Target, a putative redox protein from Alphaproteobacteria (regulator of disulfide bond formation): MSDGDTLDLRGLKCPLPVLRLRKHLRDLASGAKIRIETTDPLAVIDIPHFCQEAGHPLISNEAVDGGHAFVIEKA

Starting antibody Fv: VH: QVQLVQSGAEVKKPGSSVKVSCKASGGTFSNFRYHWVRQAPGQGLEWMGEIVTITGKTDYNQRFKGRVTITADESTSTAYMELSSLRSEDTAVYYCARLYTYEGESDSGIWGQGTLVTVSS VL: DIVMTQTPLSLSVTPGQPASISCRSSQSVEDDDGDIMLHWYLQKPGQSPQLLIYELSNRFSGVPDRFSGSGSGTDFTLKISRVEAEDVGVYYCMQRLYEPYTFGQGTKLEIK

Computed backbone of the complex, before any changes:
């Protein structure tokens, strides 16, 4: 995973984390991975739902200090 | 499809409180952000606050902080807004809403039918 | 608070003619990633508000293509290319970037 594939989404309320993730994924090659960090409690619903709807594998969802970190693979 | 069904109209005296309910019917209640928006007669829309049902986390418009309490009850699929220390200028229609989510457009933009609260002396 | 100012406040339109509603924000409603969190609602007589346009220019599901949103900076416009009788009501712009979320004062559209 390249250094440019980590995205800080802390402090953003949904839908903003999904909107930014979608934009960032657009620029990634198939198979690339991105790590995001969120604090909005609703992100644990919206991020997995976006991944399922858009067909991007959700690799991990981990509680971290103040929120959740997700790793998504570009399909 | 899900509908947000609100409690009926209320007439209140100044200084009292009102608690308006908003029940999700025909669909899923959980996993959304619910907003409360009011509209005084002949006036525009004013955002009061929100709740995320999975954690109960709330955020309030500072104009109402201290007077508004928003809660949710997962077991009855119902959100509540309580406004205390009522004044005549609190006369308004109170709406609950899911203003916008990315999670499918059919789940976005859903508003309750509104609840008229009249505050008169 | 971000103040949203709509013009005109009232508008009377012959069916089939275009309509245009302006909304100005007191500060940018664009995030640092370029998303413009500016939305348009229609409140038909006796009804709850309904979403028309989200994120500046995206039509909500079921909204006719005669409705379009545009703008930049702090100046935004809702256009109706051909007004129909069902379009009567009050139109609100709304920003949802910074709390408290705020609405414009509304533009009442009537058919003449």
């Amino acid at each position: 995973m390249s250094d440019g594939d980590t995205l800080d989404l802390r402090g953003l309320k949904c839908p903003l984390p999904v909107l930014r993730l979608r934009k960032h994924l657009r620029d990634l090659a198939s198979g690339a991975k991105i790590r995001i960090e969120t604090t909005d409690p609703l992100a644990v619903i919206d991020i997995p739902h976006f991944c399922q709807e858009a067909g991007h594998p959700l690799i991990s969802n981990e509680a971290v200090d103040g929120g959740h970190a997700f790793v998504i693979e570009k399909a | 499809q899900v509908q947000l069904v609100q409690s009926g109209a209320e007439v209140k005296k100044p200084g009292s409180s009102v608690k308006v309910s908003c029940k999700a019917s025909g669909g899923t209640f959980s996993n959304f952000r619910y907003h409360w928006v009011r509209q005084a007669p002949g006036q525009g829309l004013e955002w009061m606050g929100e709740i995320v049902t999975i954690t109960g986390k709330t955020d309030y418009n500072q104009r109402f902080k201290g007077r508004v309490t928003i809660t949710a009850d997962e077991s009855t699929s119902t959100a509540y807004m309580e406004l205390s220390s009522l004044r005549s200028e609190d006369t308004a229609v109170y709406y609950c809403a899911r203003l916008y989510t990315y999670e499918g457009e059919s789940d976005s933009g859903i508003w309750g039918q509104g609840t008229l609260v009249t505050v008169s002396s | 608070d971000i103040v949203m100012t709509q013009t005109p406040l009232s508008l009377s339109v012959t069916p089939g003619q275009p309509a245009s509603i302006s909304c100005r924000s007191s500060q940018s409603v664009e995030d640092d990633d370029g998303d413009i969190m500016l939305h348009w609602y229609l409140q038909k007589p006796g009804q709850s508000p309904q979403l028309l346009i989200y994120e500046l220019s995206n039509r909500f599901s079921g909204v006719p293509d005669r409705f379009s949103g545009s703008g930049s900076g702090t100046d935004f416009t809702l256009k109706i290319s051909r007004v129909e009788a069902e379009d009567v009501g009050v139109y609100y712009c709304m920003q949802r970037l910074y709390e408290p979320y705020t609405f414009g004062q509304g533009t009442k559209l009537e058919i003449k």

The site comprised two helical stretches of the target, P15 to H24 and P41 to F50, plus the loop residues K13, C14 and D40. At the start, the heavy chain covered the target's nonpolar P41, L42 and I45, while the light chain met L16, L19, R20 and K23. Acidic side chains from both converged on K13.

All structures and binding effects described here were computed by a predictive model, not measured at the bench. Numbering is sequential along each chain, and antibody residues are marked heavy or light.

## Step 1: heavy K57P

Heavy K57, in CDR-H2, lay against target P41 and was changed to proline. Predicted affinity rose, and the edit was kept. The proline still touched P41, while heavy I54 gained contact with target L42 and heavy T55 eased away from P41. A stiffer loop may have settled better on this nonpolar patch.

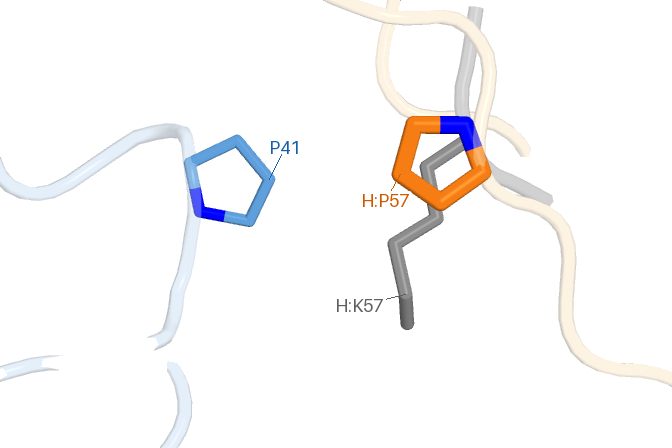
Heavy K57P beside target P41, with the old side chain gray, the new one orange and the target's residues blue. The close-ups each come from a single predicted structure, whose polar contacts are dashed; the text counts only contacts that most of the models share.

## Step 2: heavy R33Y and I54L

Tyrosine replaced heavy R33, which touched target K13 and L42 and formed a salt bridge with D40. Leucine replaced heavy I54, which rested on target P41 and L42. The pair came out behind in the prediction and was dropped. The tyrosine touched K13, C14 and L42 but offered D40 only a hydrogen bond, and the leucine had no steady contact. Losing the charge pair may have hurt, though the two effects were not separated.

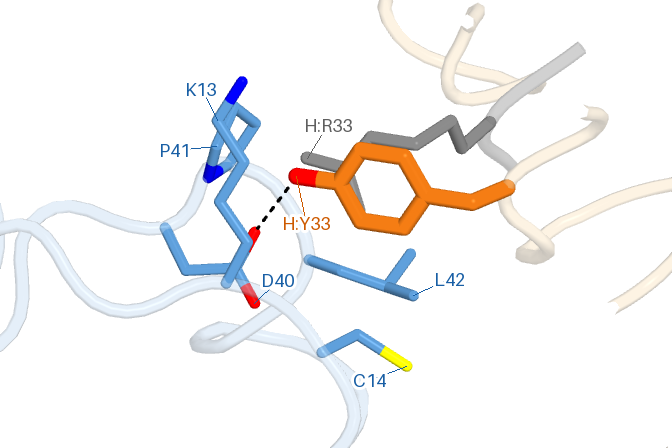
Heavy R33Y with target K13, C14, D40, P41 and L42.

## Step 3: heavy T55D and E105R

Heavy T55, which grazed target P41, became aspartate, and heavy E105 in CDR-H3, which grazed target H49, became arginine. The variant came out ahead in the prediction, so both edits were carried forward. The arginine formed a salt bridge with target D46, while the aspartate found no stable partner. Reversing a charge near D46 is the likelier explanation, but neither edit was tried alone.

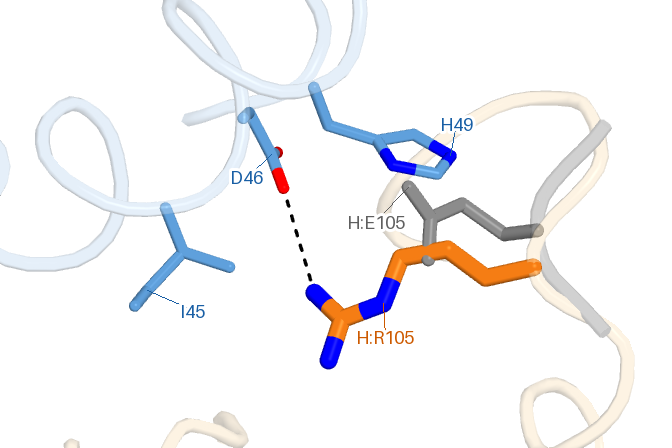
Heavy E105R with target I45, D46 and H49.

## Step 4: heavy I54Y

Heavy I54, by now nestled against target P41, L42 and I45, was changed to tyrosine. Predicted affinity fell, and isoleucine stayed. The ring only brushed target V44, and salt bridges to target R22 and K23 disappeared elsewhere. Tyrosine was probably too bulky for this patch.

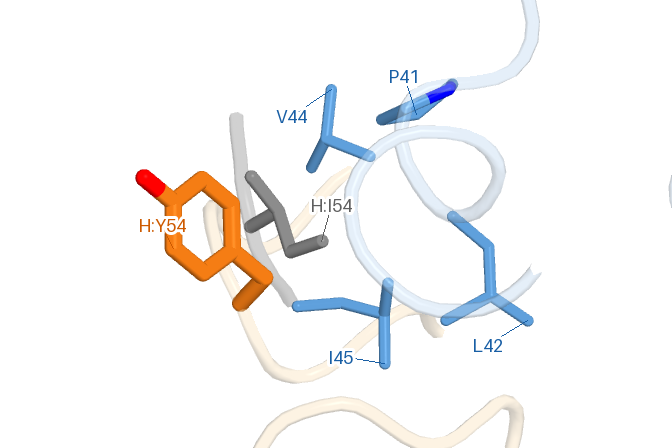
Heavy I54Y with target P41, L42, V44 and I45.

## Step 5: heavy N31L

Leucine was tried in place of heavy N31, a CDR-H1 residue touching target I45. In the prediction it came out behind the best design so far and was set aside. Leucine also touched I45, while heavy Y102 lost contact with target D46. The greasier side chain gained no new partner, but the contacts do not clearly explain the decline.

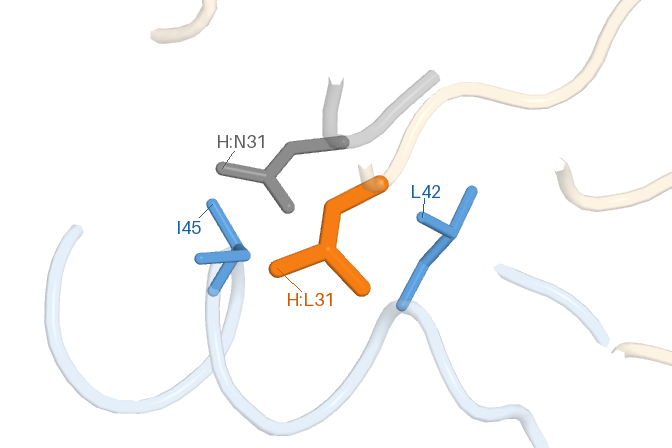
Heavy N31L with target L42 and I45.

## Step 6: heavy D55W

Heavy D55, in CDR-H2, had no lasting contact with the target and was changed to tryptophan. Predicted affinity held about level, so aspartate remained. The ring reached target P41 and H68, and the backbone of heavy G104 hydrogen-bonded to target H49, but heavy E103 lost its salt bridge to target R22. Gains and losses may have cancelled.

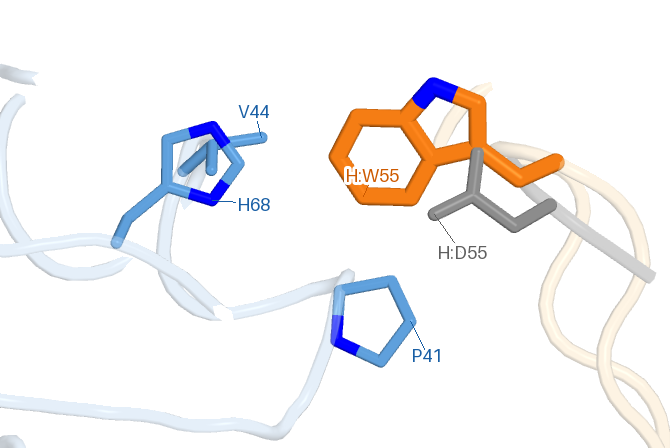
Heavy D55W with target P41, V44 and H68.

## Step 7: light Y101D

Aspartate replaced light Y101, a CDR-L3 residue in faint contact with target K13. The edit lowered predicted affinity and was discarded. No salt bridge to K13 formed, light M37 lost target P15, and light D33 lost its bridge to target K23. The tyrosine may have supported neighbouring loops, and K13 already had acidic partners.

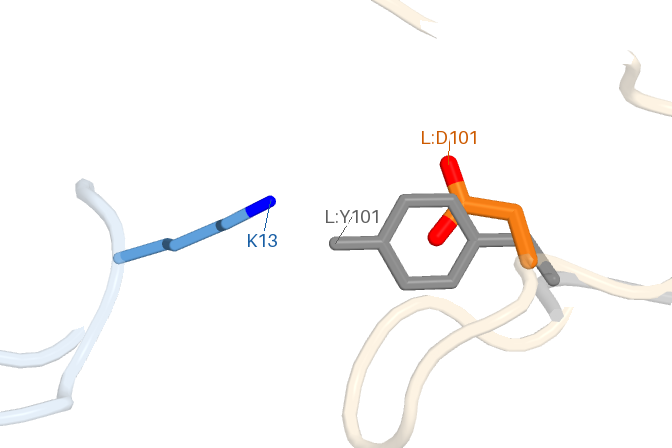
Light Y101D with target K13.

## Step 8: light E55V

Light E55, in CDR-L2, skimmed target P15 and L19 and was changed to valine. This variant came out behind in the prediction, and glutamate was retained. Valine scarcely reached L19, light D35 lost its own contact there, and the bridge from light D33 to target K23 broke. The glutamate perhaps helped position CDR-L1.

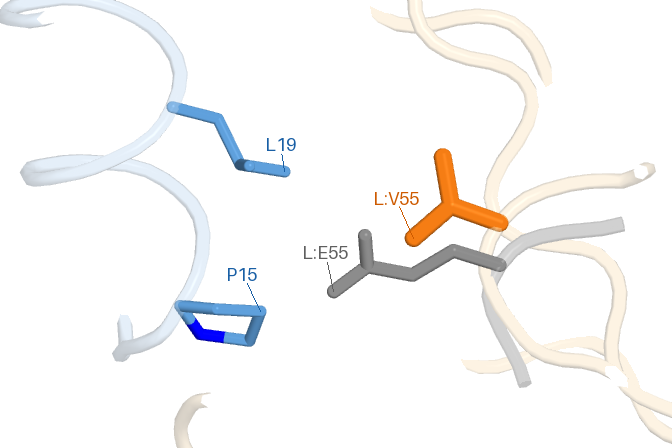
Light E55V with target P15 and L19.

## Step 9: light D35F

Phenylalanine replaced light D35 in CDR-L1, which touched target L19 and formed a salt bridge with K23. Predicted affinity rose, making this the best design so far. The ring lay across target L16, L19, R20 and K23, and light D33 switched its salt bridge from K23 to R20. Covering the leucines and the nonpolar stems of the basic residues apparently outweighed the lost charge pairing.

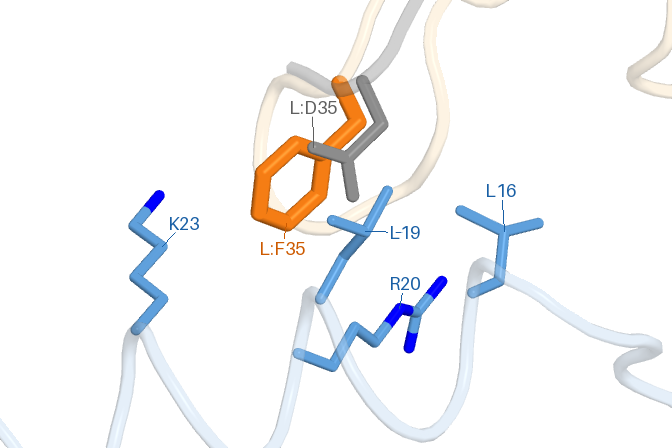
Light D35F with target L16, L19, R20 and K23.

## Step 10: heavy R33K

Heavy R33, paired with target D40 and lying against K13 and L42, was changed to lysine. Predicted affinity fell sharply, and arginine stayed. The complex could not be modelled with confidence, so no new contacts could be read. Possibly arginine's broad, flat head engaged D40 beside the like-charged K13 in a way lysine could not.

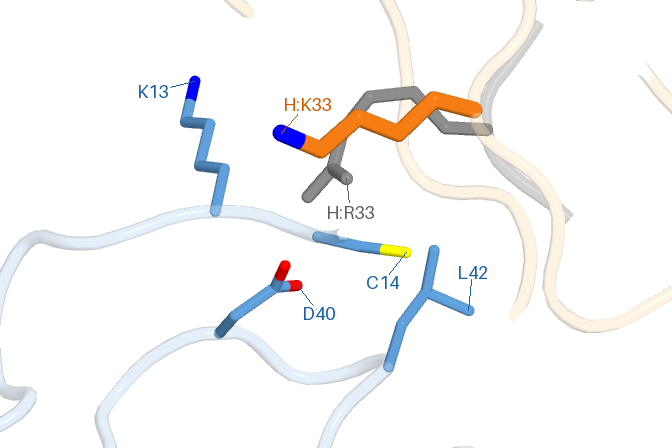
Heavy R33K, laid onto the earlier design's pose, with target K13, C14, D40 and L42.

## Step 11: light F35N

Light F35, spanning target L16, L19, R20 and K23, became asparagine. The prediction put this variant behind, and phenylalanine was kept. Asparagine reached only L19, which supports the idea that this surface suits a broad nonpolar side chain better than a small polar one.

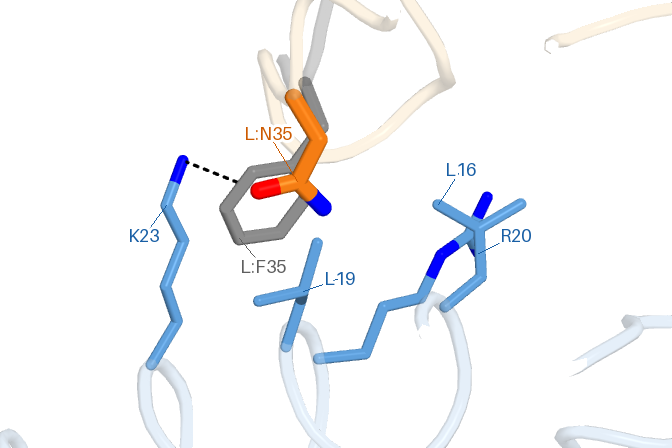
Light F35N with target L16, L19, R20 and K23.

## Step 12: heavy N31I

Heavy N31, still against target I45, was changed to isoleucine. Predicted affinity was essentially unchanged, and the edit was not adopted. The I45 contact persisted, and heavy R105 added packing against target D46. Neither nonpolar replacement helped here, and why leucine fared worse is unclear.

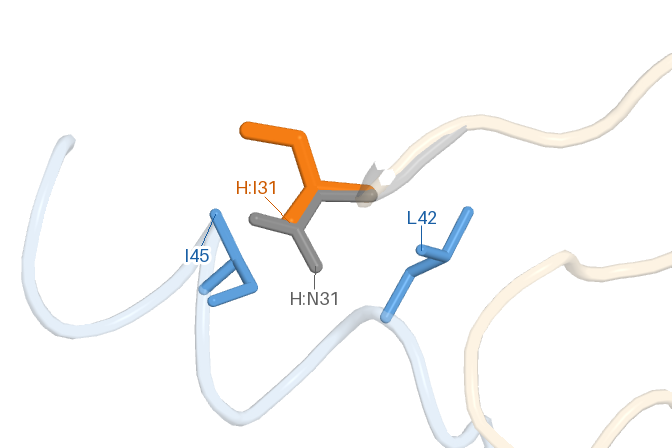
Heavy N31I with target L42 and I45.

## Step 13: heavy V52E and light D31T

Glutamate replaced heavy V52, which sat on target P41 and L42. Threonine replaced light D31, which touched target L16 and paired with R20. The variant came out far behind in the prediction, and both edits were dropped. The new residues kept the nonpolar contacts, but threonine lacked the R20 salt bridge, and heavy I54 lost target I45. A charge on the nonpolar patch, the missing bridge, or both could be responsible.

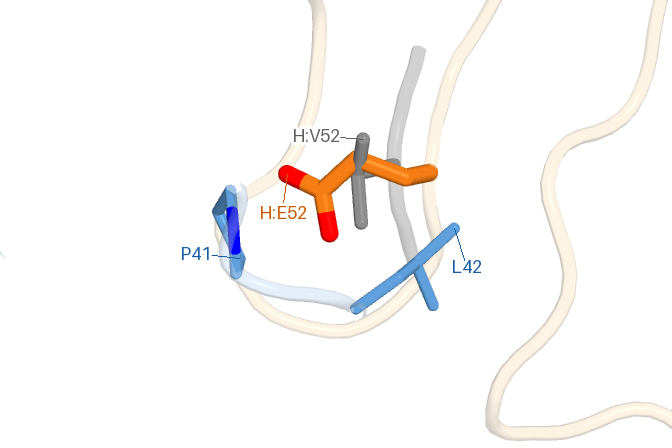
Heavy V52E with target P41 and L42.

## Step 14: heavy I54L

Heavy I54, in contact with target P41, L42 and I45, was changed to leucine, this time alone. Predicted affinity hardly moved, and isoleucine remained. Leucine kept only P41, so the position seems to tolerate some aliphatic variation. This points toward heavy R33Y as the cost in step 2, although the background differed.

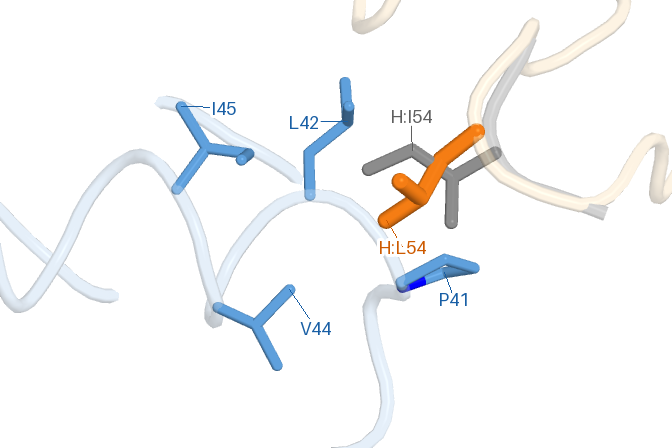
Heavy I54L with target P41, L42, V44 and I45.

## Step 15: heavy Y102F

Phenylalanine replaced heavy Y102, which leaned on target P15 and V18 from CDR-H3. The two designs were about even in the prediction, so tyrosine stayed. The ring kept both contacts and added target D46, while heavy E103 lost its bridge to target R22. The hydroxyl appeared dispensable.

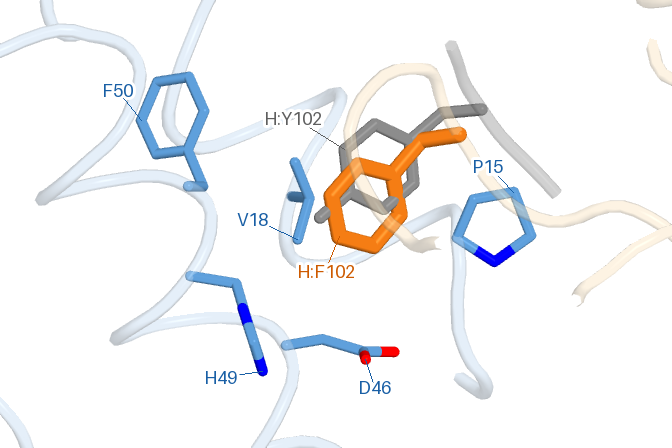
Heavy Y102F with target P15, V18, D46, H49 and F50.

## Step 16: heavy R105Y

Heavy R105, the salt-bridge partner of target D46, became tyrosine. Predicted affinity fell, and the edit was rejected. The ring touched target I45, D46 and H49 but could not supply the charge pair, and the links from heavy E103 to target R22 and heavy G104 to H49 were lost. Charge seemed to matter more here than wider packing.

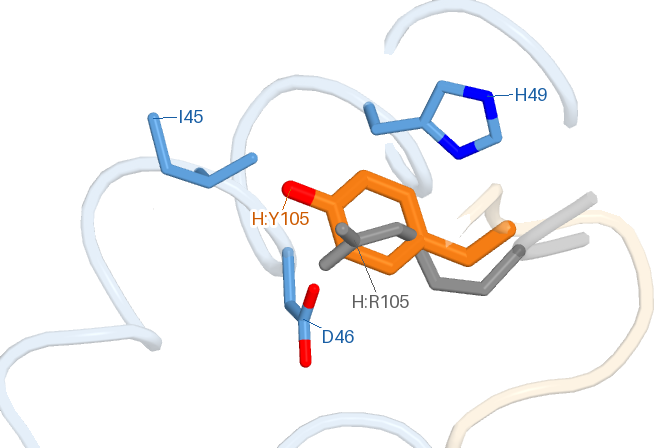
Heavy R105Y with target I45, D46 and H49.

## Step 17: light D32E

Light D32, in CDR-L1 and just within reach of target R20, was lengthened to glutamate. Predicted affinity stayed about the same, and aspartate was retained. A salt bridge to R20 formed but probably added little, since light D31 and D33 already paired with that arginine.

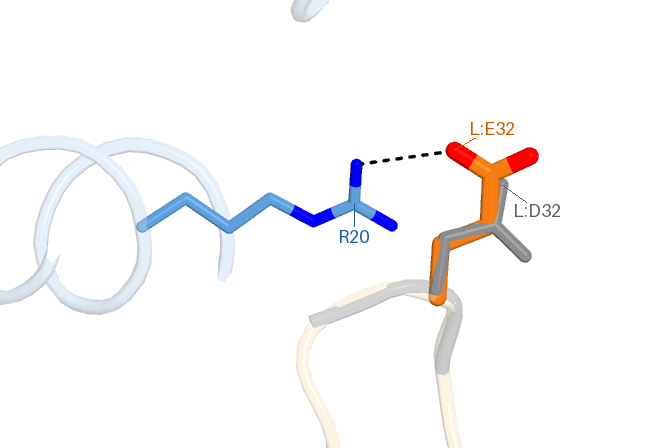
Light D32E with target R20.

## The final design and what the target favors

The best design overall was: VH: QVQLVQSGAEVKKPGSSVKVSCKASGGTFSNFRYHWVRQAPGQGLEWMGEIVTIDGPTDYNQRFKGRVTITADESTSTAYMELSSLRSEDTAVYYCARLYTYEGRSDSGIWGQGTLVTVSS VL: DIVMTQTPLSLSVTPGQPASISCRSSQSVEDDDGFIMLHWYLQKPGQSPQLLIYELSNRFSGVPDRFSGSGSGTDFTLKISRVEAEDVGVYYCMQRLYEPYTFGQGTKLEIK

It carried heavy K57P, T55D and E105R with light D35F, and came out far ahead of the start in the prediction, with a confidently modelled interface.

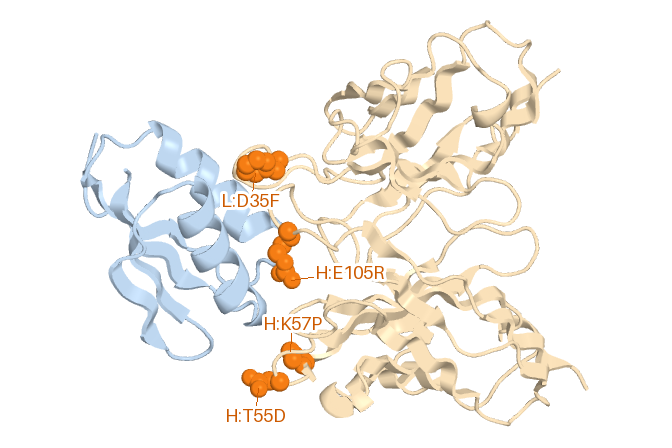
The final complex, with the target pale blue, the binder pale orange and side chains that differ from the start as orange spheres.

The predictions favor nonpolar cover on both helices, bordered by matched charges. On the first helix, that means an aromatic ring at light 35 over target L16 and L19, with tyrosine or phenylalanine at heavy 102 against P15 and V18. On the second, it means compact nonpolar residues around target P41 and L42: heavy V52, heavy P57, and isoleucine or leucine at heavy 54.

Among charged positions, the predictions favor arginine at heavy 33 for target D40 and at heavy 105 for D46. The best design also met target K13 with heavy E50, heavy D59 and light E99, target R20 with light D31 and D33, and target R22 with heavy E103, though none of these was edited alone.

They argue against lysine at heavy 33, tyrosine at heavy 54 or 105, leucine at heavy 31, small polar residues at light 35, and heavy V52E combined with light D31T. Light Y101 and E55 appear worth keeping despite their faint contacts, whereas extra contacts from heavy 55 or light 32 brought no predicted gain.